The target was an antitoxin SocA-like Panacea domain-containing protein from Euryarchaeota: MSEILKYNKLEKLKELIESMKGKTILTTKDLVLIILYAQNKPIYGRTLLFKEIFLLYMEVLKDYNDFEIQNPNFIPHHYGPYSFDIAEILNQLEWFGYIQRIGRKNSTSEKFELTDKGKNEIKETFEKLPDKLKKEIKRKRKGWDQLGTDGILRYVYQNYEKYKEKSKIKNKYKDIIWGCGRA

The starting design was a 73-residue minibinder: MTPEERERERKVRRLLRYAGRQVAEIDRVAETGEEENPEEVINEYFRNIVKEVLANLDPEGLEIFLERYKASQ

Predicted complex (target, then binder):
């Protein structure tokens, strides 16, 4: 048994609350809203959306020491890294009118964007981020959009190998490396 | 109850459910021994509860959250 369980859970929560009090916190909900806010364009496809949030966390936010960044708990899954927390939050944000999903569900035309309510929800949080960080988020989102679903999956599998272990499609993107090489 | 107090109550109830799910994962990790570093994984679940609570609750809501969490133990 870990020492955490012997301190009881309430005391652990109280200790952590005191250590984080007063810090700016970006939640998993904030990450979803931030990536959609970063450009005045929808994100095309559920897989692309999830991978952009994954890379936002892993490459831009998680080591940024000025904030406490909530871990979205990405795990290896059939189509690369997946987060059940993000899936639930996305459904809630759509249900309450913060995001809208356009196009047929799970189709190639499906896209996601903030509503006016969603923009108003995240605007203050985003605008108080340091200018360097805001510029980096916008630049990365633009680049990830340009990769598209196939490009971002290839990038993720090449750079985050543990997320291949449960993949049903990893061999497809191994073959894409051959194809993209234009031999 | 004011609209503000009603909204605070909704947030507290949602966050208690969220905390319950994280605690269930904490208990699973502690019991199964499947994780390479269970203490770090457990700490991350606790940290996620705290980040969610501090991001969403004002001081009054935080007091209510802790009181109800204690009562549920």
């Amino acid at each position: 048994m870990s020492e955490i369980l012997k301190y009881n859970k309430l005391e652990k929560l109280k200790e952590l609350i005191e250590s984080m009090k007063g810090k700016t916190i970006l939640t998993t909900k904030d990450l979803v809203l931030i990536i959609l806010y970063a450009q005045n364009k929808p994100i095309y496809g559920r897989t692309l959306l999830f991978k952009e949030i994954f890379l936002l966390y892993m490459e831009v936010l998680k080591d940024y020491n000025d904030f406490e960044i909530q871990n979205p708990n990405f795990i290896p899954h059939h189509y690369g890294p997946y987060s059940f927390d993000i899936a639930e939050i996305l459904n809630q944000l759509e249900w309450f009118g913060y995001i809208q999903r356009i196009g047929r569900k799970n189709s190639t035309s499906e896209k996601f964007e903030l509503t006016d309510k969603g923009k108003n929800e995240i605007k203050e949080t985003f605008e108080k981020l340091p200018d360097k960080l805001k510029k980096e988020i916008k630049r990365k989102r633009k680049g990830w959009d340009q990769l598209g679903t196939d490009g971002i999956l290839r990038y993720v599998y090449q750079n985050y190998e543990k997320y291949k272990e449960k993949s049903k499609i990893k061999n497809k993107y191994k073959d894409i490396i051959w194809g993209c090489g234009r031999a | 109850m004011t609209p503000e107090e009603r909204e605070r109550e909704r947030k507290v109830r949602r966050l208690l459910r969220y905390a319950g799910r994280q605690v269930a994962e904490i208990d699973r990790v502690a019991e199964t021994g499947e994780e390479e570093n269970p203490e770090e994984v457990i700490n991350e679940y606790f940290r996620n509860i705290v980040k969610e609570v501090l991001a969403n609750l004002d001081p009054e809501g935080l007091e209510i959250f802790l009181e109800r969490y204690k009562a549920s133990q």

The site centred on a hydrophobic helical face of the target, formed by Leu13, Leu16, Ile17 and Met20 and extended by Ile25 in a loop. The target's Lys9 and Lys12 lay toward one end, and a largely polar loop carrying Glu68, Gln70 and Asn71 toward the other. The binder laid its second helix across this surface, supported by its first and third. All structures and outcomes here were computed, so they describe predicted binding rather than anything measured.

V23Y+L54F made predicted binding weaker. The binder's Tyr23 rested against target Lys9, as valine had. Its Phe54 kept leucine's contacts with target Ile17, Met20 and Ile25 and also reached Lys21. Elsewhere, binder Phe46 traded target Leu13 for Leu16, and binder Arg21 lost its salt bridge to target Glu88. The bulkier rings may have shifted the fit.

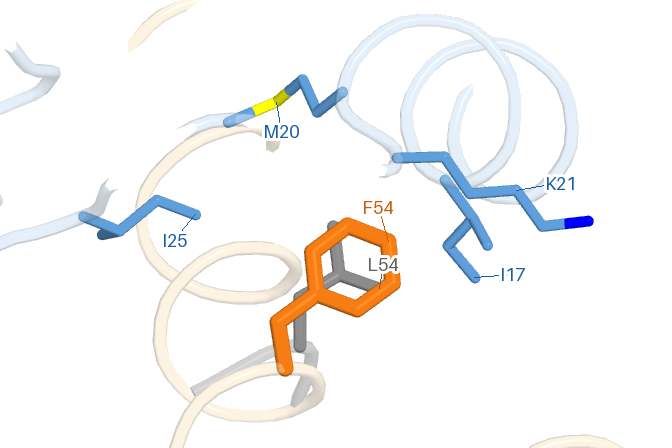
L54F beside target Ile17, Met20, Lys21 and Ile25, with the old side chain gray, the new one orange and target residues blue. Only one of the repeated predictions is pictured each time, with dashes for its possible hydrogen bonds; the text counts only contacts that most of the models share.

The N48D+L54D mutant's predicted affinity decreased sharply. It could not be placed reliably on the target, leaving only the old contacts as clues. Binder Asn48 had hydrogen-bonded to target Gln70 and Asn71, while binder Leu54 had covered hydrophobic side chains. Burying a carboxylate there would probably be costly, though either substitution could have contributed.

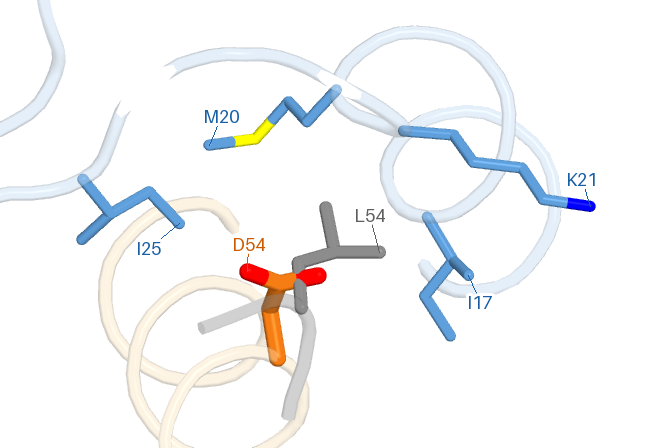
L54D beside target Ile17, Met20, Lys21 and Ile25.

The Y18L+F46Y substitutions reduced modelled affinity. In the binder's first helix, Leu18 had no hydroxyl to maintain tyrosine's hydrogen bond to target Gln70. In the second, Tyr46 stayed against target Lys9, Lys12 and Leu13 but exchanged Ile4 for Leu16. The missing bond and the new polar group near leucines were both plausible costs.

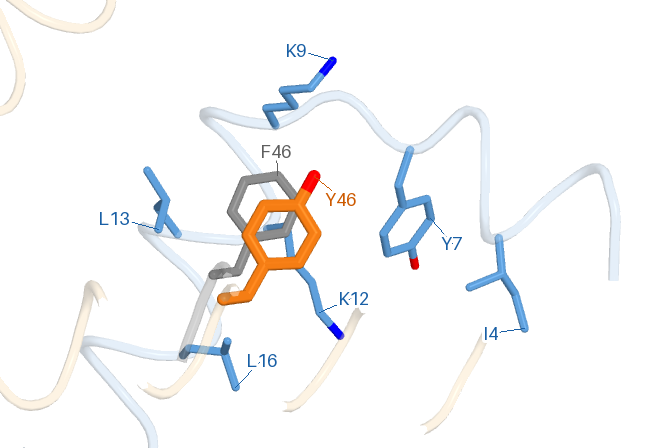
F46Y among target Ile4, Lys9, Lys12, Leu13 and Leu16.

The computed effect of I42V+V50L on affinity was detrimental. Shortening binder residue 42 moved its contact from target Ile4 to Leu5. At the centre of the site, binder Leu50 met target Leu13, Leu16, Ile17 and Met20 just as valine had, but binder Leu54 lost touch with target Ile17. Leucine's shape may have disturbed the neighbouring packing.

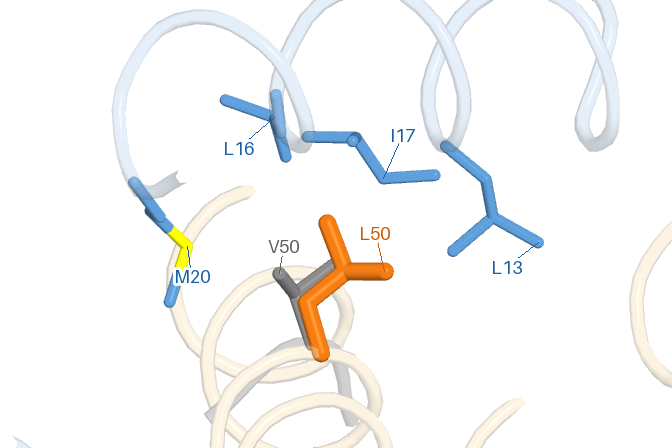
V50L against target Leu13, Leu16, Ile17 and Met20.

E44D+K51I was expected to bind more tightly than the starting design, and it became the parent sequence. Binder Lys51 had formed a salt bridge with target Glu68 and a hydrogen bond to the backbone of Ile69. Isoleucine gave up both, stayed against target Met20, Ile25 and Gln70, and added Thr27. Binder residue 44 only grazed target Asn71 before and after. A branched hydrocarbon may have suited this partly greasy spot better than a charge that must shed water, although its effect was not separated from that of E44D.

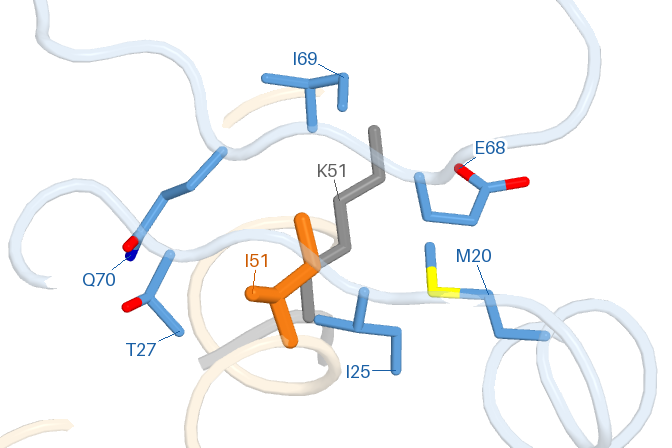
K51I among target Met20, Ile25, Thr27, Glu68, Ile69 and Gln70.

D27S+V50M made predicted binding stronger, and both substitutions were carried forward. Binder Ser27 abandoned aspartate's salt bridge to target Lys9, while binder Met50 covered the same hydrophobic residues as valine. Along the target's polar loop, binder Tyr18 regained its hydrogen bond to Gln70, and binder Asn48 settled against Gln70 and Asn71. Those indirect gains may have helped, since contacts at the substituted positions offered no clear explanation.

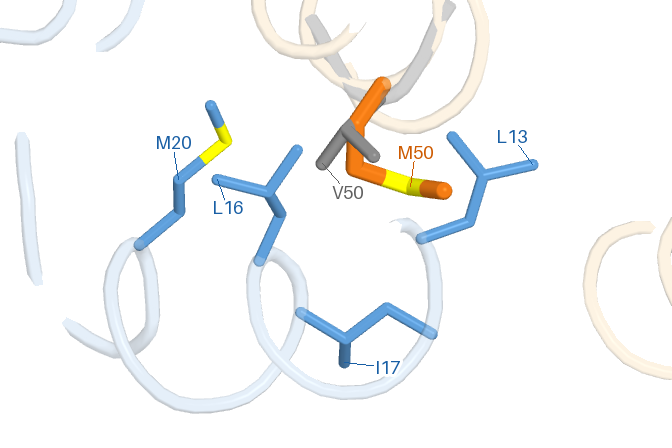
V50M against target Leu13, Leu16, Ile17 and Met20.

The Y18A+Y45L mutant's computed affinity fell far below that of the parent sequence. Binder Tyr18 had hydrogen-bonded to target Gln70 and binder Tyr45 had brushed target Asn73, but neither replacement held a lasting contact. Binder Arg47 also slipped off target Leu16. The drop seemed large for these losses, so the tyrosine rings may also have supported the binder's own helices.

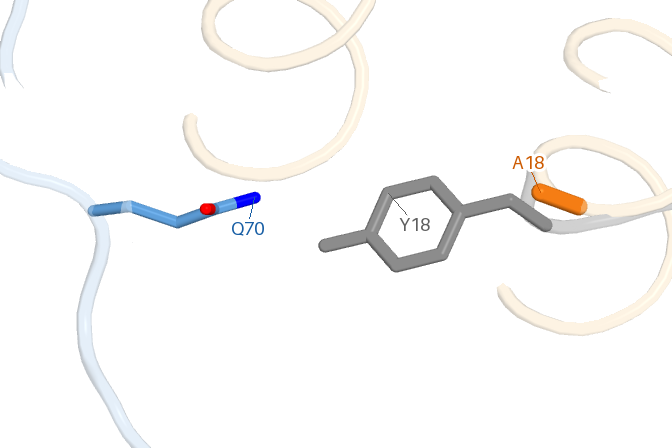
Y18A near target Gln70.

The N43H+N48D substitutions lowered predicted affinity. Binder His43 preserved the hydrogen bond to target Lys12 and added packing against it. Binder Asp48, however, only skimmed target Gln70 and Asn73, where asparagine had bonded to Gln70 and the backbone of Asn71. Binder Tyr18 and Asp44 lost their hydrogen bonds to that loop too. Aspartate lacks asparagine's side-chain hydrogen-bond donor, which could explain why the network loosened.

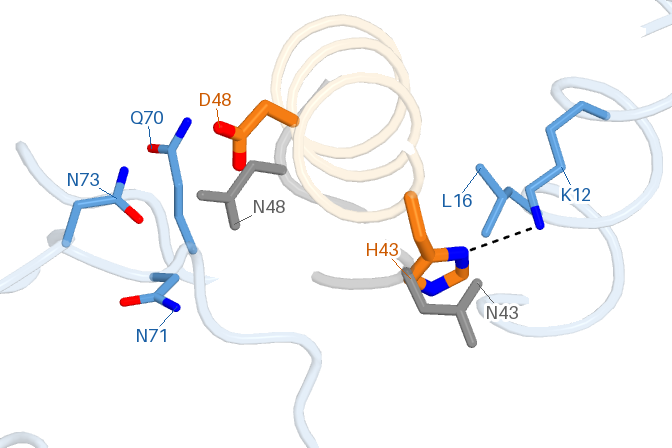
N43H and N48D with target Lys12, Leu16, Gln70, Asn71 and Asn73.

The modelled effect of R21N+R47V was severely detrimental, and no dependable bound arrangement emerged. In the parent sequence, binder Arg21 had no consistent target partner, whereas binder Arg47 lay along target Leu16 and Met20 and paired its charge with Glu68. That made R47V the likelier cause, as valine has neither the reach nor the charge to do both jobs.

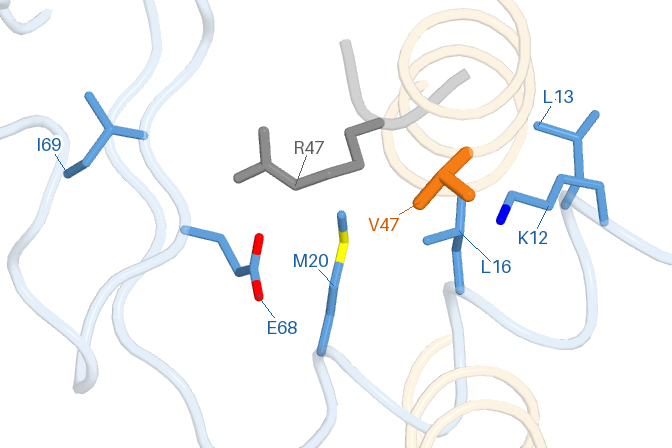
R47V, laid onto the parent sequence's pose, near target Leu16, Met20 and Glu68.

I26F+N43W was expected to bind far more weakly than the parent sequence. Both rings found contacts: binder Phe26 reached target Leu5, and binder Trp43 leaned on target Lys12 and Leu16. But asparagine's hydrogen bond to Lys12 disappeared, and the binder's Val23, Arg47 and Tyr69 came away from target Lys9, Leu16 and Leu10, respectively. The added bulk seems to have displaced existing packing.

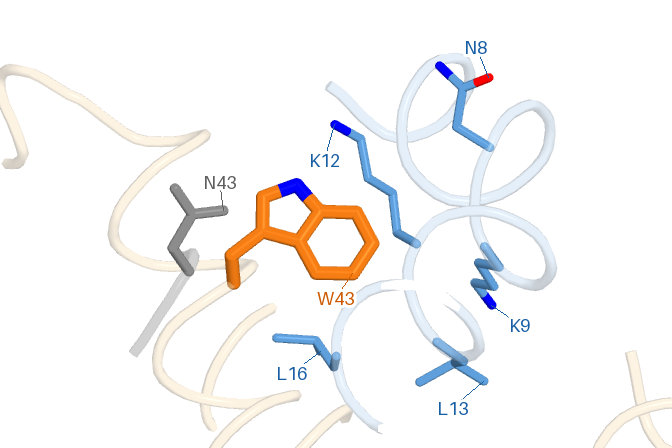
N43W beside target Lys9, Lys12, Leu13 and Leu16.

M50F+I51K made computed binding much weaker. Binder Phe50 touched target Leu13, Leu16 and Ile17 but no longer Met20. Binder Lys51 recovered its bonds to target Glu68 and Ile69 while losing Thr27. Further along, binder Asn43 lost its hydrogen bond to target Lys12, and binder Val23 and Phe46 left target Lys9. A rigid central ring may have unseated the helix, and the restored salt bridge was not enough to compensate.

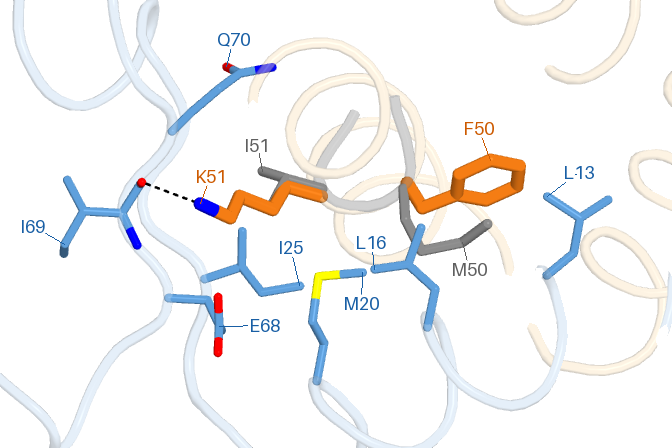
M50F and I51K with target Leu13, Leu16, Met20, Ile25 and Glu68.

The D44E+M50L mutant's predicted affinity decreased steeply. Binder Asp44 had hydrogen-bonded to target Asn71 in the parent sequence, whereas the longer glutamate merely rested against it. Binder Leu50 kept methionine's partners, yet binder Arg47 and Ile49 lost target Leu16 and Leu13, respectively. As with V50L, leucine here coincided with poorer packing nearby, suggesting a mismatch of shape, though it was never tested alone.

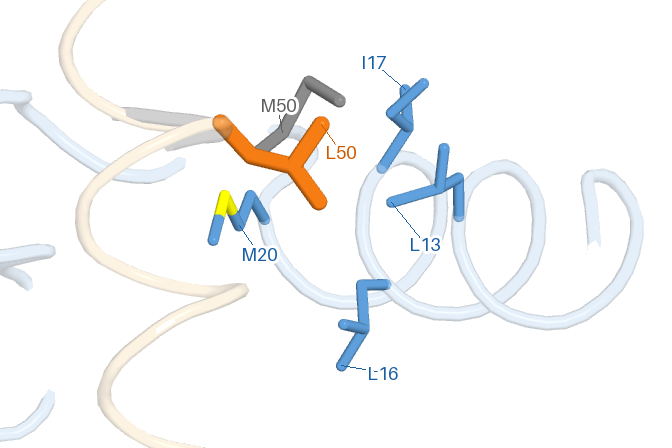
M50L against target Leu13, Leu16, Ile17 and Met20.

The M50K+I51K substitutions greatly reduced modelled affinity and left no trustworthy picture of the complex. The binder's Met50 and Ile51 had together covered the target's hydrophobic surface from Leu13 to Ile25. Adjacent lysines would have brought charge into that area, probably at a high cost in lost hydration.

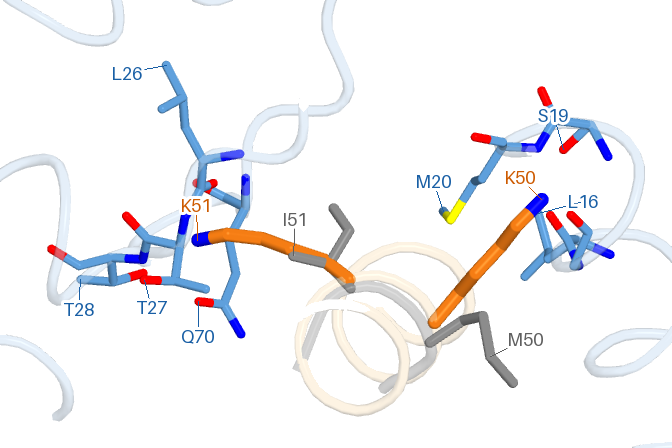
M50K and I51K, laid onto the parent sequence's pose, near target Leu16, Ile17, Met20, Thr27 and Gln70.

The predicted effect of R47V+I51M was strongly detrimental, and the binder's placement was again uncertain. Methionine kept binder position 51 hydrophobic, but valine at 47 could not reproduce arginine's salt bridge to target Glu68. R47V had now appeared in two large losses with different companions, strengthening the inference that this arginine mattered.

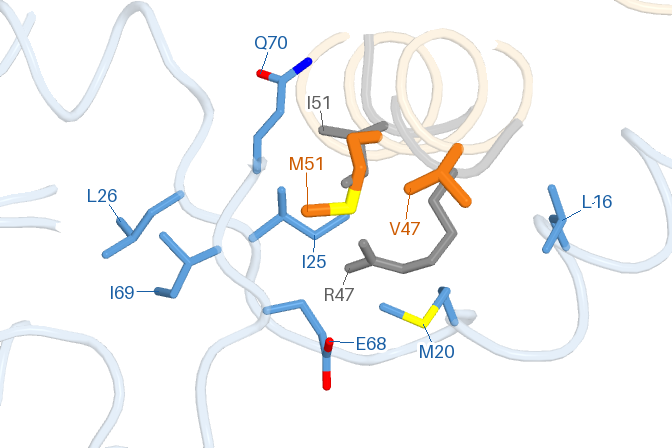
R47V and I51M with target Leu16, Met20, Ile25, Glu68 and Gln70.

M50V+E52D was expected to bind more tightly than the parent sequence, and replaced it. Binder Val50 kept the central contacts with target Leu13, Leu16, Ile17 and Met20, and binder Leu54 regained target Ile17. Binder Asp52 lay against target Gln70 instead of hydrogen-bonding to it. In the binder's first helix, Arg21 recovered its salt bridge to target Glu88 and Gln22 gained a hydrogen bond to target Asn73. The shorter side chains may have let the helices seat better. Because both V50M and its reversal appeared in improved pairs, neither valine nor methionine was shown to be superior.

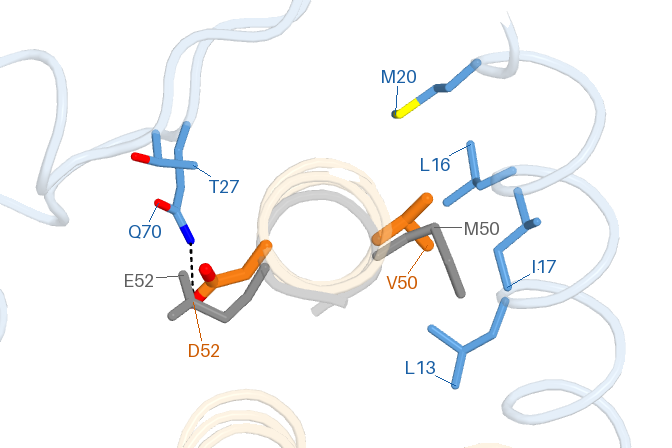
M50V and E52D with target Leu13, Leu16, Ile17, Met20, Thr27 and Gln70.

That mutant was the best design overall, with a confidently modelled interface and far better predicted binding than the start. It carried D27S+E44D+K51I+E52D, with position 50 back at its original valine.

Its sequence was: MTPEERERERKVRRLLRYAGRQVAEISRVAETGEEENPEEVINDYFRNIVIDVLANLDPEGLEIFLERYKASQ

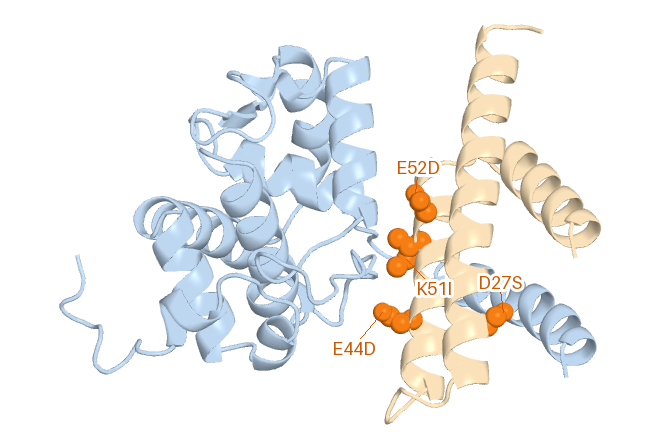
The final complex, with the target pale blue, the binder pale orange and side chains that differ from the start as orange spheres.

The substitutions came in pairs, so preferences at single positions remained inferences. The predictions favored a closely fitted hydrophobic face on the binder's second helix: phenylalanine at 46, valine or methionine at 50, isoleucine at 51 and leucine at 54, covering the target from Leu13 to Ile25. They also favored binder Arg47, whose long chain and charged tip linked that patch to target Glu68. Around the edge, the preferred binder residues were Asn43 for target Lys12, and Tyr18, Asp44, Asn48 and Asp52 for the target's Gln70 and Asn71.

The predictions argued against charge at binder positions 50, 51 or 54, leucine or phenylalanine at 50, bulky rings at 43 or 54, aspartate at 48, and removal of Tyr18 or Arg47. Salt bridges from binder positions 27 and 51 were dispensable. Overall, they favored side chains that fitted the hydrophobic centre while leaving the hydrogen bonds to the neighbouring loop largely in place.